# Nanobody mutations against a Pontibacter ferredoxin domain

A glutamate projects from a helix of the target, a (2Fe-2S) ferredoxin domain-containing protein from Pontibacter, and the CDR2 loop of a 121-residue nanobody gathers around it.

Target sequence: MSKSFNTPDKVIYVCTGSKCKKKGGKDLGKMFRGMIKELGLKGQVEVVKTDCTDRCDYAPVICMQPDNFWVAQTDEAKAKEAFETHVLRATPKEEPR

Starting binder: QVQLVESGGGVVQPGRSLRLSCAASGFTSGLAYMGWYRQAPGKQRELVARIYILSGRTNYADSVKGRFTISRDNSKNTMYLQMNSLKPEDTAVYYCAAREVSVGDNGKIYWGQGTQVTVSS

Folding the sequences together gives this model.
Amino acid sequence: MSKSFNTPDKVIYVCTGSKCKKKGGKDLGKMFRGMIKELGLKGQVEVVKTDCTDRCDYAPVICMQPDNFWVAQTDEAKAKEAFETHVLRATPKEEPR
Amino acid sequence: QVQLVESGGGVVQPGRSLRLSCAASGFTSGLAYMGWYRQAPGKQRELVARIYILSGRTNYADSVKGRFTISRDNSKNTMYLQMNSLKPEDTAVYYCAAREVSVGDNGKIYWGQGTQVTVSS
């Protein structure tokens, strides 16, 4: 196989359908891309914009993959917490001896 | 080169306060969280307090809630632990820890050398 395309380890889906866009979905996407750049995660974590996900009453909606973690009515605080938990795996699993 | 340098430990009487500092340097990746752990003689190292870098969320061990406060200086790579109402049971070596950001696995945890805190009556 002489060619391939980049496959990220994590994907953040950000809904930019009409209702999500009006409620700040575009700004969330910009925020995630900024964090990805500052943390040196470009190519490992990608933001993917989606059209309507049929969850308009819960706008703005994002989804963290592969964990399949969905966030409704997403503000900056919720978005940062989801990023820390599901992208950075910042929840401790082991303690030092 | 990664370094975590603790300071502020010492010997104090019960009921008094100490402020620990941890200066972090040499990280090429961002940090997920920083924290304080402690280990008393003959016991396992335990979490005291943790602060998540991106969100600012904090966690505390039940035994120190209301008495200890973790904070971080936004303009410096320095984390603090304010320890009020110290008890003899708080006697331990206190370690600064920092966890590097990682995707796909748990990030590496870095440790300082520790600073002794002794609370004696």

All structures and binding outcomes here are computed, not measured. Numbering runs sequentially along each chain and follows no antibody scheme.

That glutamate is target Glu84. The binder's CDR3 lies against target Leu39, Leu41 and Leu88, while its framework meets target Pro96. Each step mutates the running best, initially the starting binder, and only improvements carry forward.

## Step 1: V103T

Val103 in CDR3 rests against target Asp9, Lys10 and Leu41. Would V103T likely compromise the binder's hold?

Prediction: Unlikely; the hold probably stays about the same. Threonine gives up target Leu41 but hydrogen-bonds to Asp9 and, through its backbone, to Lys10. The polar gains may offset the lost packing.

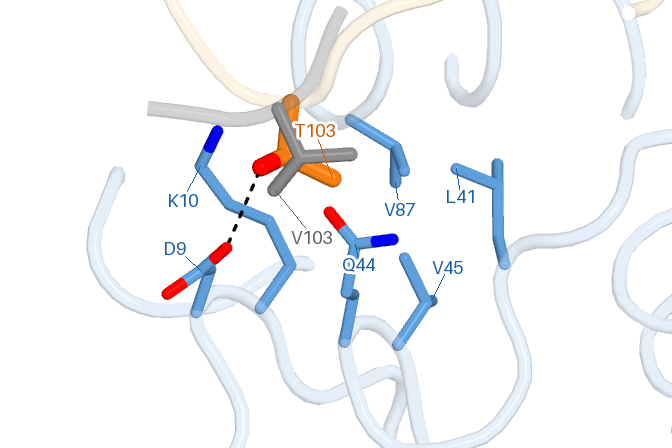
V103T, with the old side chain gray, the new one orange and target residues, including Asp9, Lys10 and Leu41, blue. In every panel, a dashed line is a polar contact in that particular model; the text counts only contacts that most of the models share.

## Step 2: A32D

Ala32 in CDR1 only grazes target Ala90. If built, would the A32D variant beat the running best at binding?

Prediction: Probably not; it would fall short. No reliable pose emerges, so the reason is uncertain, but a charged group may be poorly accommodated beside a nonpolar alanine.

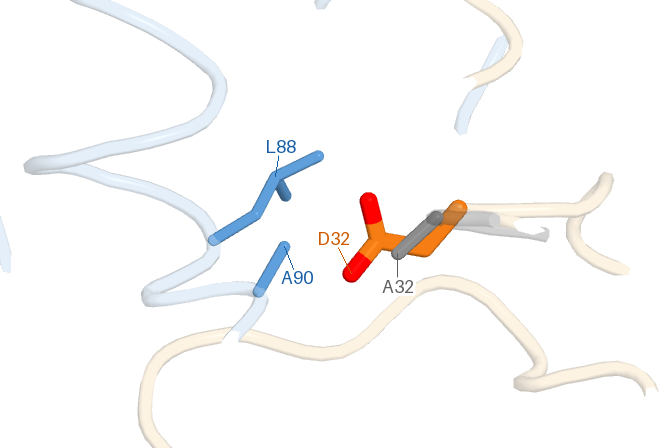
A32D beside target Leu88 and Ala90.

## Step 3: I53A

Ile53 in CDR2 makes marginal contact with target Glu84. How does the I53A variant compare with the running best in affinity?

Prediction: It should match it closely. Alanine keeps the same faint contact, suggesting that isoleucine's extra bulk adds little.

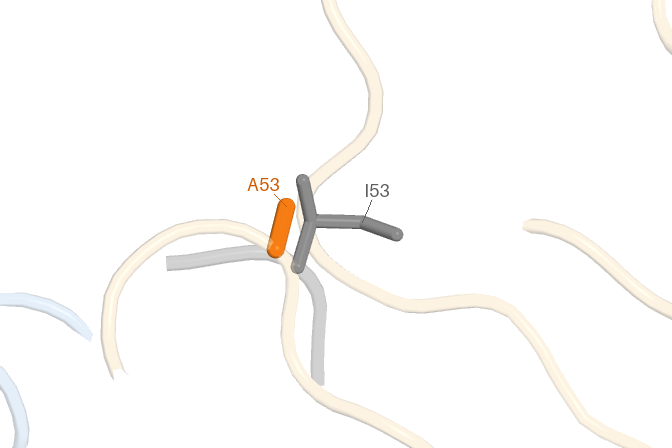
I53A, with no target residue near enough to draw.

## Step 4: V103L

Binder Val103 still touches target Asp9, Lys10 and Leu41. Does the V103L variant lose affinity?

Prediction: No, modelled affinity is preserved. Leucine also reaches target Gln44, Val45 and Val87 and makes a backbone hydrogen bond to Lys10, while binder Asp105 gains a salt bridge with target Arg89. The contacts do not explain why this brings no benefit.

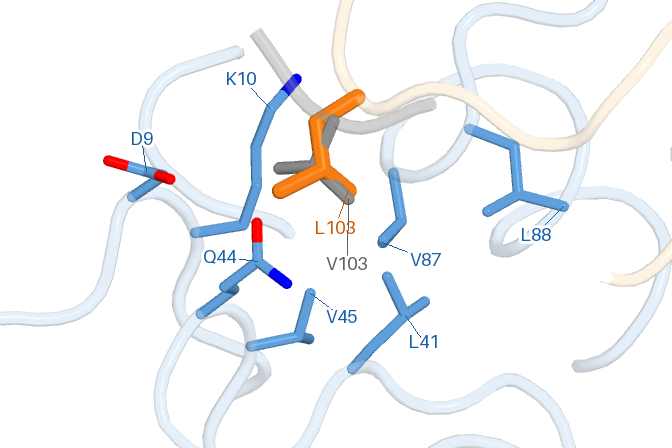
V103L among target Lys10, Leu41, Gln44, Val45 and Val87.

## Step 5: R50L

Arg50 in CDR2 lies against target Pro92. Put plainly, does R50L help or harm binding?

Prediction: It is expected to help, and R50L joins the running best. Leucine keeps the proline contact, and binder Leu47 now shares it. A more nonpolar surface plausibly suits the proline ring better than an arginine that has no salt bridge in this design.

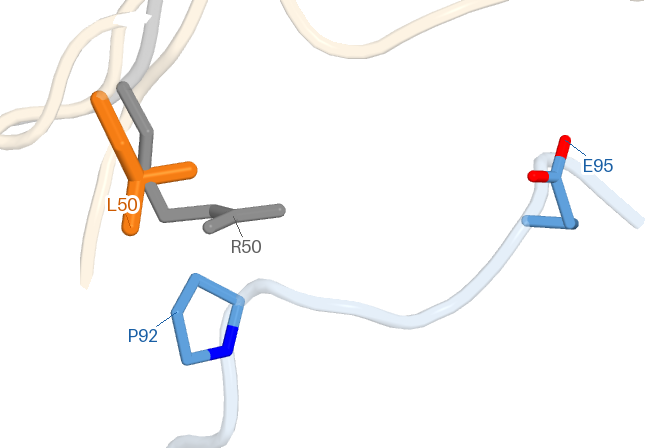
R50L near target Pro92 and Glu95.

## Step 6: Y52G

Tyr52 in CDR2 leans on target Glu84 and Ala90 and hydrogen-bonds to the Ala90 backbone. Should Y52G go into affinity maturation?

Prediction: No; it seems to undermine computed binding severely. The complex cannot be modelled with confidence. Glycine removes both ring and hydroxyl, probably leaving a gap and loosening the loop.

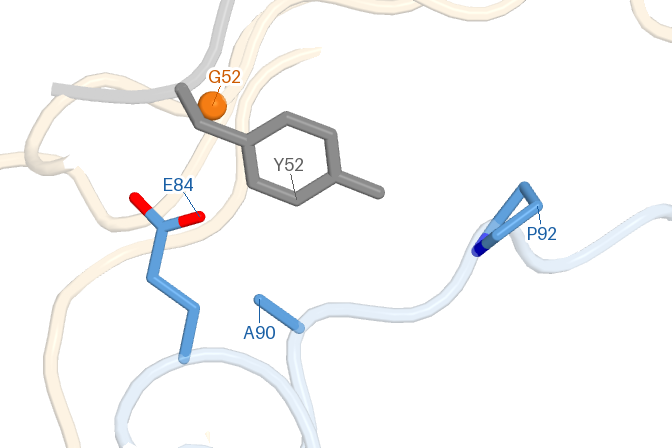
Y52G with target Glu84, Ala90 and Pro92.

## Step 7: R57W/R99E

Arg57 in CDR2 touches target Glu81 and forms a salt bridge with Glu84. Arg99 in CDR3 hydrogen-bonds to the backbone of target Leu88 and Arg89 and rests on Ala90. Would R57W/R99E likely compromise the hold?

Prediction: Yes, the predicted hold is far weaker, with no dependable pose. Both arginines supply positive charge and hydrogen-bond donors to target oxygens, so either loss could be responsible.

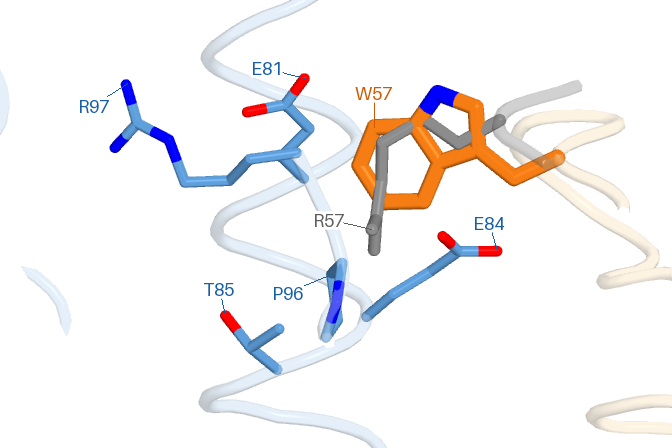
R57W with target Glu81, Glu84 and Thr85.

## Step 8: G104W

Gly104 in CDR3 shares a backbone-to-backbone hydrogen bond with target Val87. Assuming G104W were built, would it beat the running best?

Prediction: Probably not; it would fall short. Tryptophan trades that bond for contact with target Asp9. Binder Arg99 loses its bond to target Leu88, and binder Val101 leaves target Leu41, suggesting that the bulky ring displaces the loop.

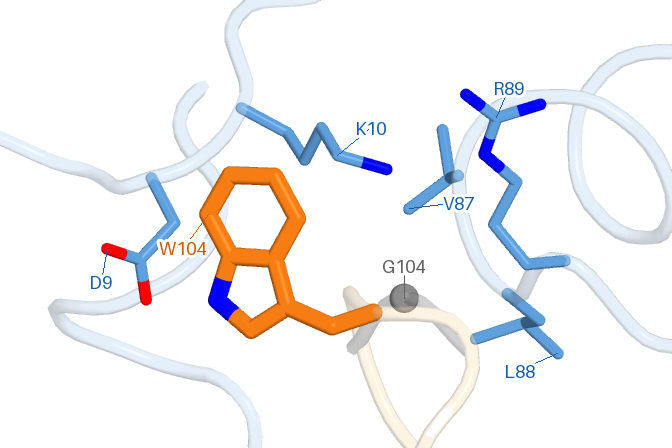
G104W near target Asp9, Val87 and Leu88.

## Step 9: S29R/D105S

Ser29 in CDR1 has no consistent target contact, and Asp105 in CDR3 just brushes target Arg89. How does S29R/D105S compare with the running best in affinity?

Prediction: The two are expected to be about even. Arg29 finds no lasting partner, and Ser105 skims target Leu88 and Arg89. Changes elsewhere may cancel: binder Arg99, for example, gains a salt bridge with target Glu95 but loses its bond to Leu88.

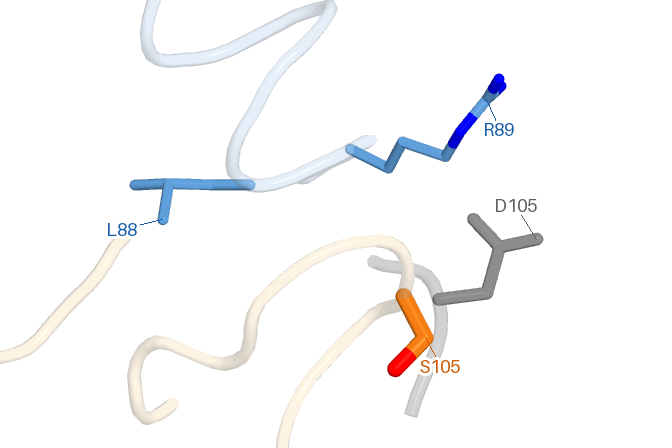
D105S beside target Leu88 and Arg89.

## Step 10: G104E

Binder Gly104 still bonds to the backbone of target Val87. Does the G104E variant lose affinity?

Prediction: No, computed affinity holds about level. Glutamate loses that bond and only grazes target Leu88 and Arg89. In possible compensation, binder Leu54 reaches target Leu39, and binder Val103 gains a backbone hydrogen bond to target Lys10.

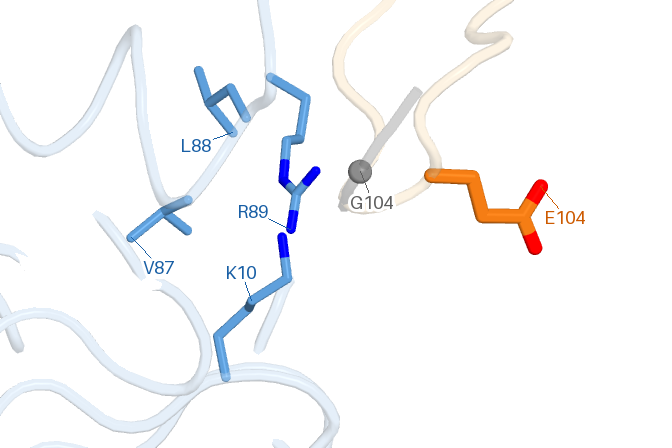
G104E with target Lys10, Val87, Leu88 and Arg89.

## Step 11: V103L

With R50L in place, binder Val103 touches target Lys10, Leu41 and Gln44. Does V103L help or harm binding in this setting?

Prediction: It harms modelled binding. Leucine makes the same contacts as in step 4, but binder Gly104 loses its backbone bond to target Val87. That may contribute, although step 10 tolerates the loss. A mutation's effect can depend on the design that receives it.

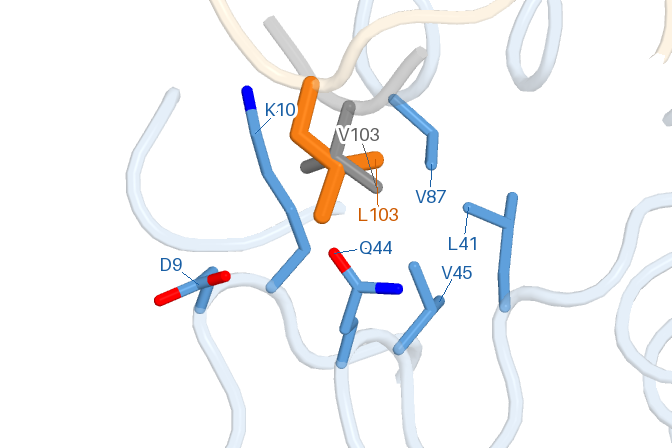
V103L amid target Lys10, Leu41, Gln44 and Val87.

## Step 12: R57L

Binder Arg57 lies along target Glu81 and pairs with Glu84. Should R57L go into affinity maturation?

Prediction: No; predicted binding falls sharply, and the binder's placement becomes uncertain. Leucine cannot form the salt bridge, so this acidic stretch of helix probably needs a positive partner.

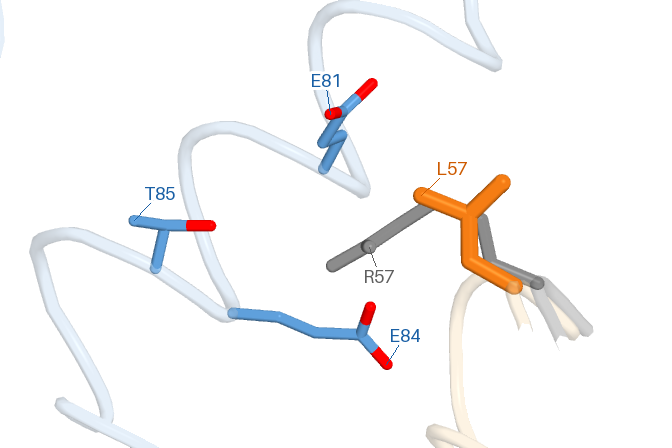
R57L near target Glu81, Glu84 and Thr85.

## Step 13: R99Y/I109Y

Binder Arg99 bonds to the backbone of target Leu88 and Arg89, while Ile109 in CDR3 has no stable target contact. Would R99Y/I109Y likely compromise the hold?

Prediction: Yes, it likely would. Tyr99 only brushes those residues and target Ala90, and binder Gly104 loses its bond to target Val87. Binder Tyr109 and Tyr33 both bond to the backbone of target Thr91, and Tyr109 meets target Lys93. These gains apparently fall short, though the mutations' effects cannot be separated.

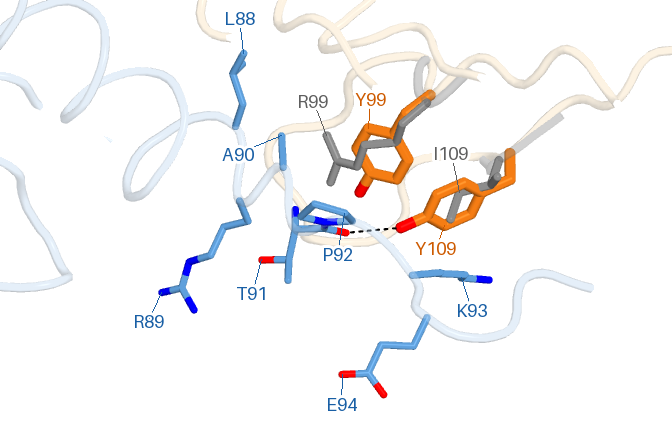
R99Y/I109Y along the target stretch from Leu88 to Glu94.

## Step 14: R99I

Besides its bonds to the target backbone, binder Arg99 rests on target Ala90. If built, would R99I beat the running best?

Prediction: Probably not; it would fall far short. No trustworthy pose results. Isoleucine's short, nonpolar side chain cannot donate hydrogen bonds to backbone carbonyls, which is likely arginine's main contribution.

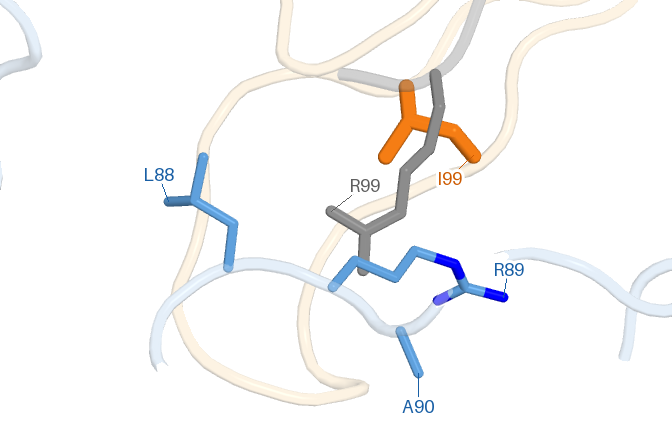
R99I beside target Leu88, Arg89 and Ala90.

## Step 15: S55Y/G104W

Ser55 in CDR2 hydrogen-bonds to target Glu84 through both side chain and backbone, and binder Gly104 bonds to target Val87. How does S55Y/G104W compare with the running best in affinity?

Prediction: Its expected affinity is far lower, and its pose is unresolved. G104W alone costs less in step 8, which suggests that tyrosine adds harm, perhaps by crowding the glutamate where serine fits closely.

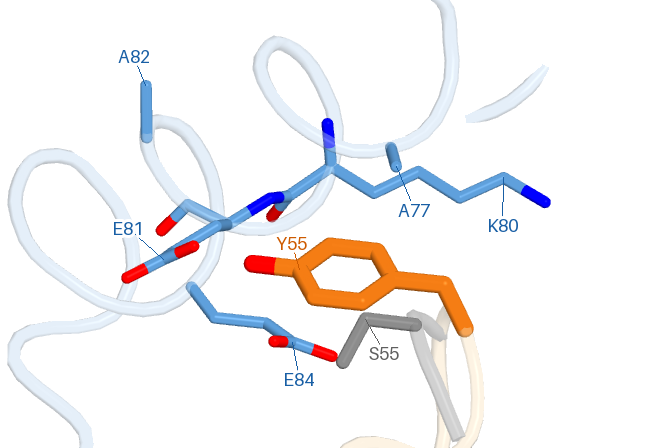
S55Y, laid onto the earlier design's pose, near target Lys80, Glu81 and Glu84.

## Step 16: G104S

Binder Gly104 meets target Val87 through its backbone alone. Does the G104S variant lose affinity?

Prediction: No, it gains predicted affinity, and G104S joins R50L in the running best. Serine loses the Val87 bond and lightly touches target Leu88 and Arg89. Binder Leu54 gains target Leu39, while binder Val103 exchanges packing against target Leu41 and Gln44 for a backbone bond to Lys10. G104E makes similar gains without benefit, so contacts alone do not explain this. A small side chain may steady the loop without crowding it.

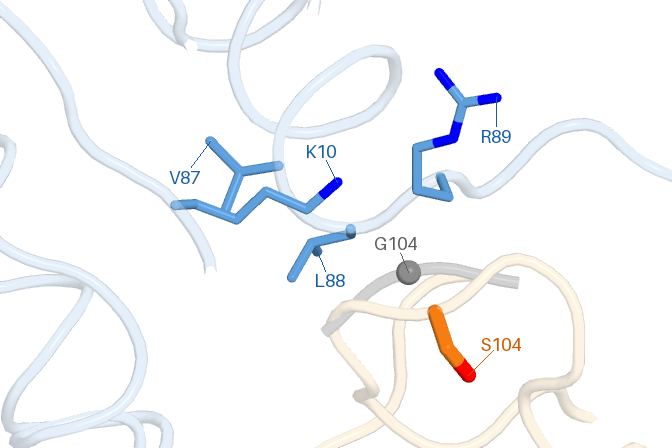
G104S with target Lys10, Val87, Leu88 and Arg89.

## Step 17: L54K

Leu54 in CDR2 nestles among target Met35, Leu39, Phe83 and Glu84, and its backbone bonds to that glutamate. Plainly, does L54K help or harm binding?

Prediction: It greatly harms computed binding, leaving no credible pose. Lysine would bring a charge into a largely hydrophobic pocket, probably at a high cost in lost hydration.

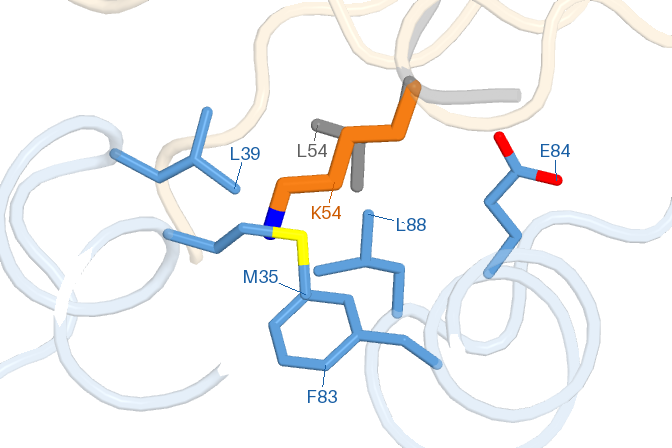
L54K, laid onto the earlier design's pose, among target Met35, Leu39 and Phe83.

## Step 18: Y52N/L54I

Binder Tyr52 spans target Glu84 and Ala90, and binder Leu54 sits against target Met35, Leu39 and Phe83. Should Y52N/L54I go into affinity maturation?

Prediction: No; modelled binding drops steeply, and the binder cannot be placed reliably. Asparagine lacks tyrosine's reach, and isoleucine branches closer to the backbone than leucine. Either or both could spoil the fit.

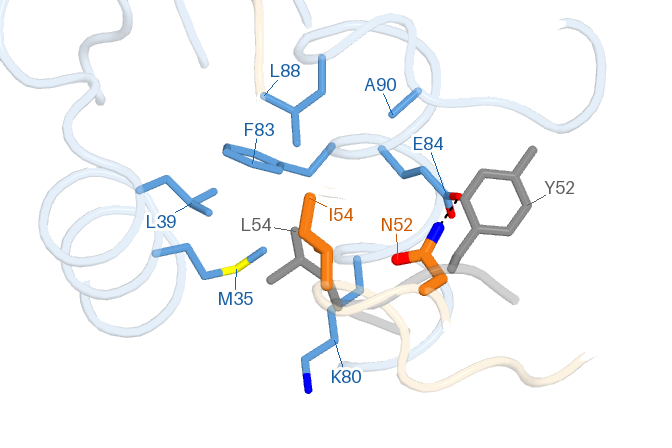
Y52N/L54I with target Met35, Leu39, Phe83, Glu84 and Ala90.

## Step 19: L50R/G107A

Binder Leu50 lies on target Pro92, and Gly107 in CDR3 has no regular target contact. Would L50R/G107A likely compromise the hold?

Prediction: Unlikely; the predicted hold tightens, and both mutations are kept. The restored Arg50 still touches target Pro92 and now forms a salt bridge with Glu95, which binder Tyr37 and Leu47 also engage as binder Gln44 leaves it. Hydrogen bonds from binder Tyr37 to target Lys93 and from binder Val103 to target Lys10 disappear, and Ala107 finds no steady partner.

Arginine may fare better than it does in the starting binder because its charge is now paired, or alanine may favor a useful loop shape. Neither mutation is tested alone in this setting.

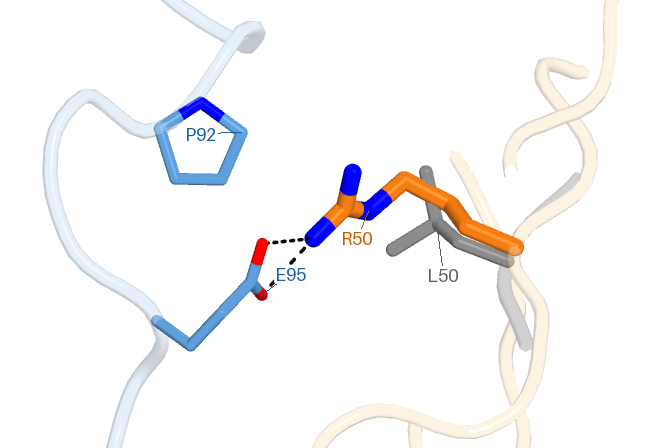
L50R near target Pro92 and Glu95.

## The overall best design

The step 19 variant ranks highest, with predicted binding far better than the start. Because position 50 returns to arginine, it differs from the start only by G104S/G107A.

Final binder: QVQLVESGGGVVQPGRSLRLSCAASGFTSGLAYMGWYRQAPGKQRELVARIYILSGRTNYADSVKGRFTISRDNSKNTMYLQMNSLKPEDTAVYYCAAREVSVSDNAKIYWGQGTQVTVSS

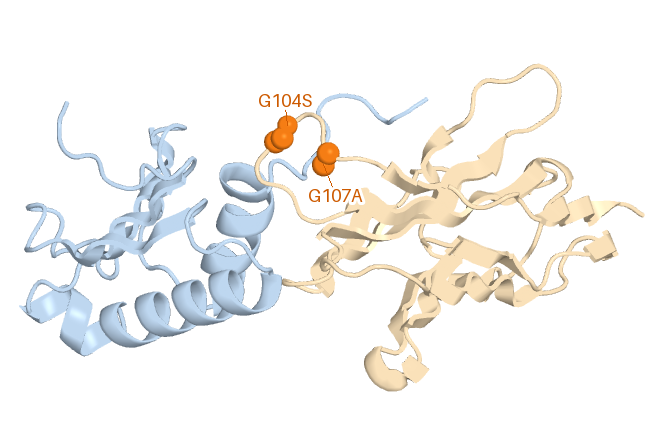
The whole final complex, with the target pale blue, the binder pale orange and side chains that differ from the start as orange spheres.

## What this target wants from a binder

The predictions favor a CDR2 built around target Glu84: an aromatic ring with a hydroxyl at Tyr52, a small hydrogen-bonding residue at Ser55 and a positive charge at Arg57. Binder Leu54 supplies a hydrophobic side chain for target Met35, Leu39 and Phe83. The case for Ser55 rests on its contacts and a double mutation.

In CDR3, they favor Arg99 as a long hydrogen-bond donor to the target backbone, serine at 104, and alanine at 107 together with Arg50 in CDR2. That arginine and binder Tyr37 engage target Glu95, while binder Tyr33 and Trp111 cover target Pro92 and Pro96, respectively. Alanine at binder position 53 and threonine at 103 appear tolerated.

The predictions disfavor aspartate at binder position 32, glycine at 52, lysine at 54, nonpolar replacements for Arg57 or Arg99, and tryptophan at 104. Leucine at 103 touches more of the target, yet its predicted binding is at best unchanged.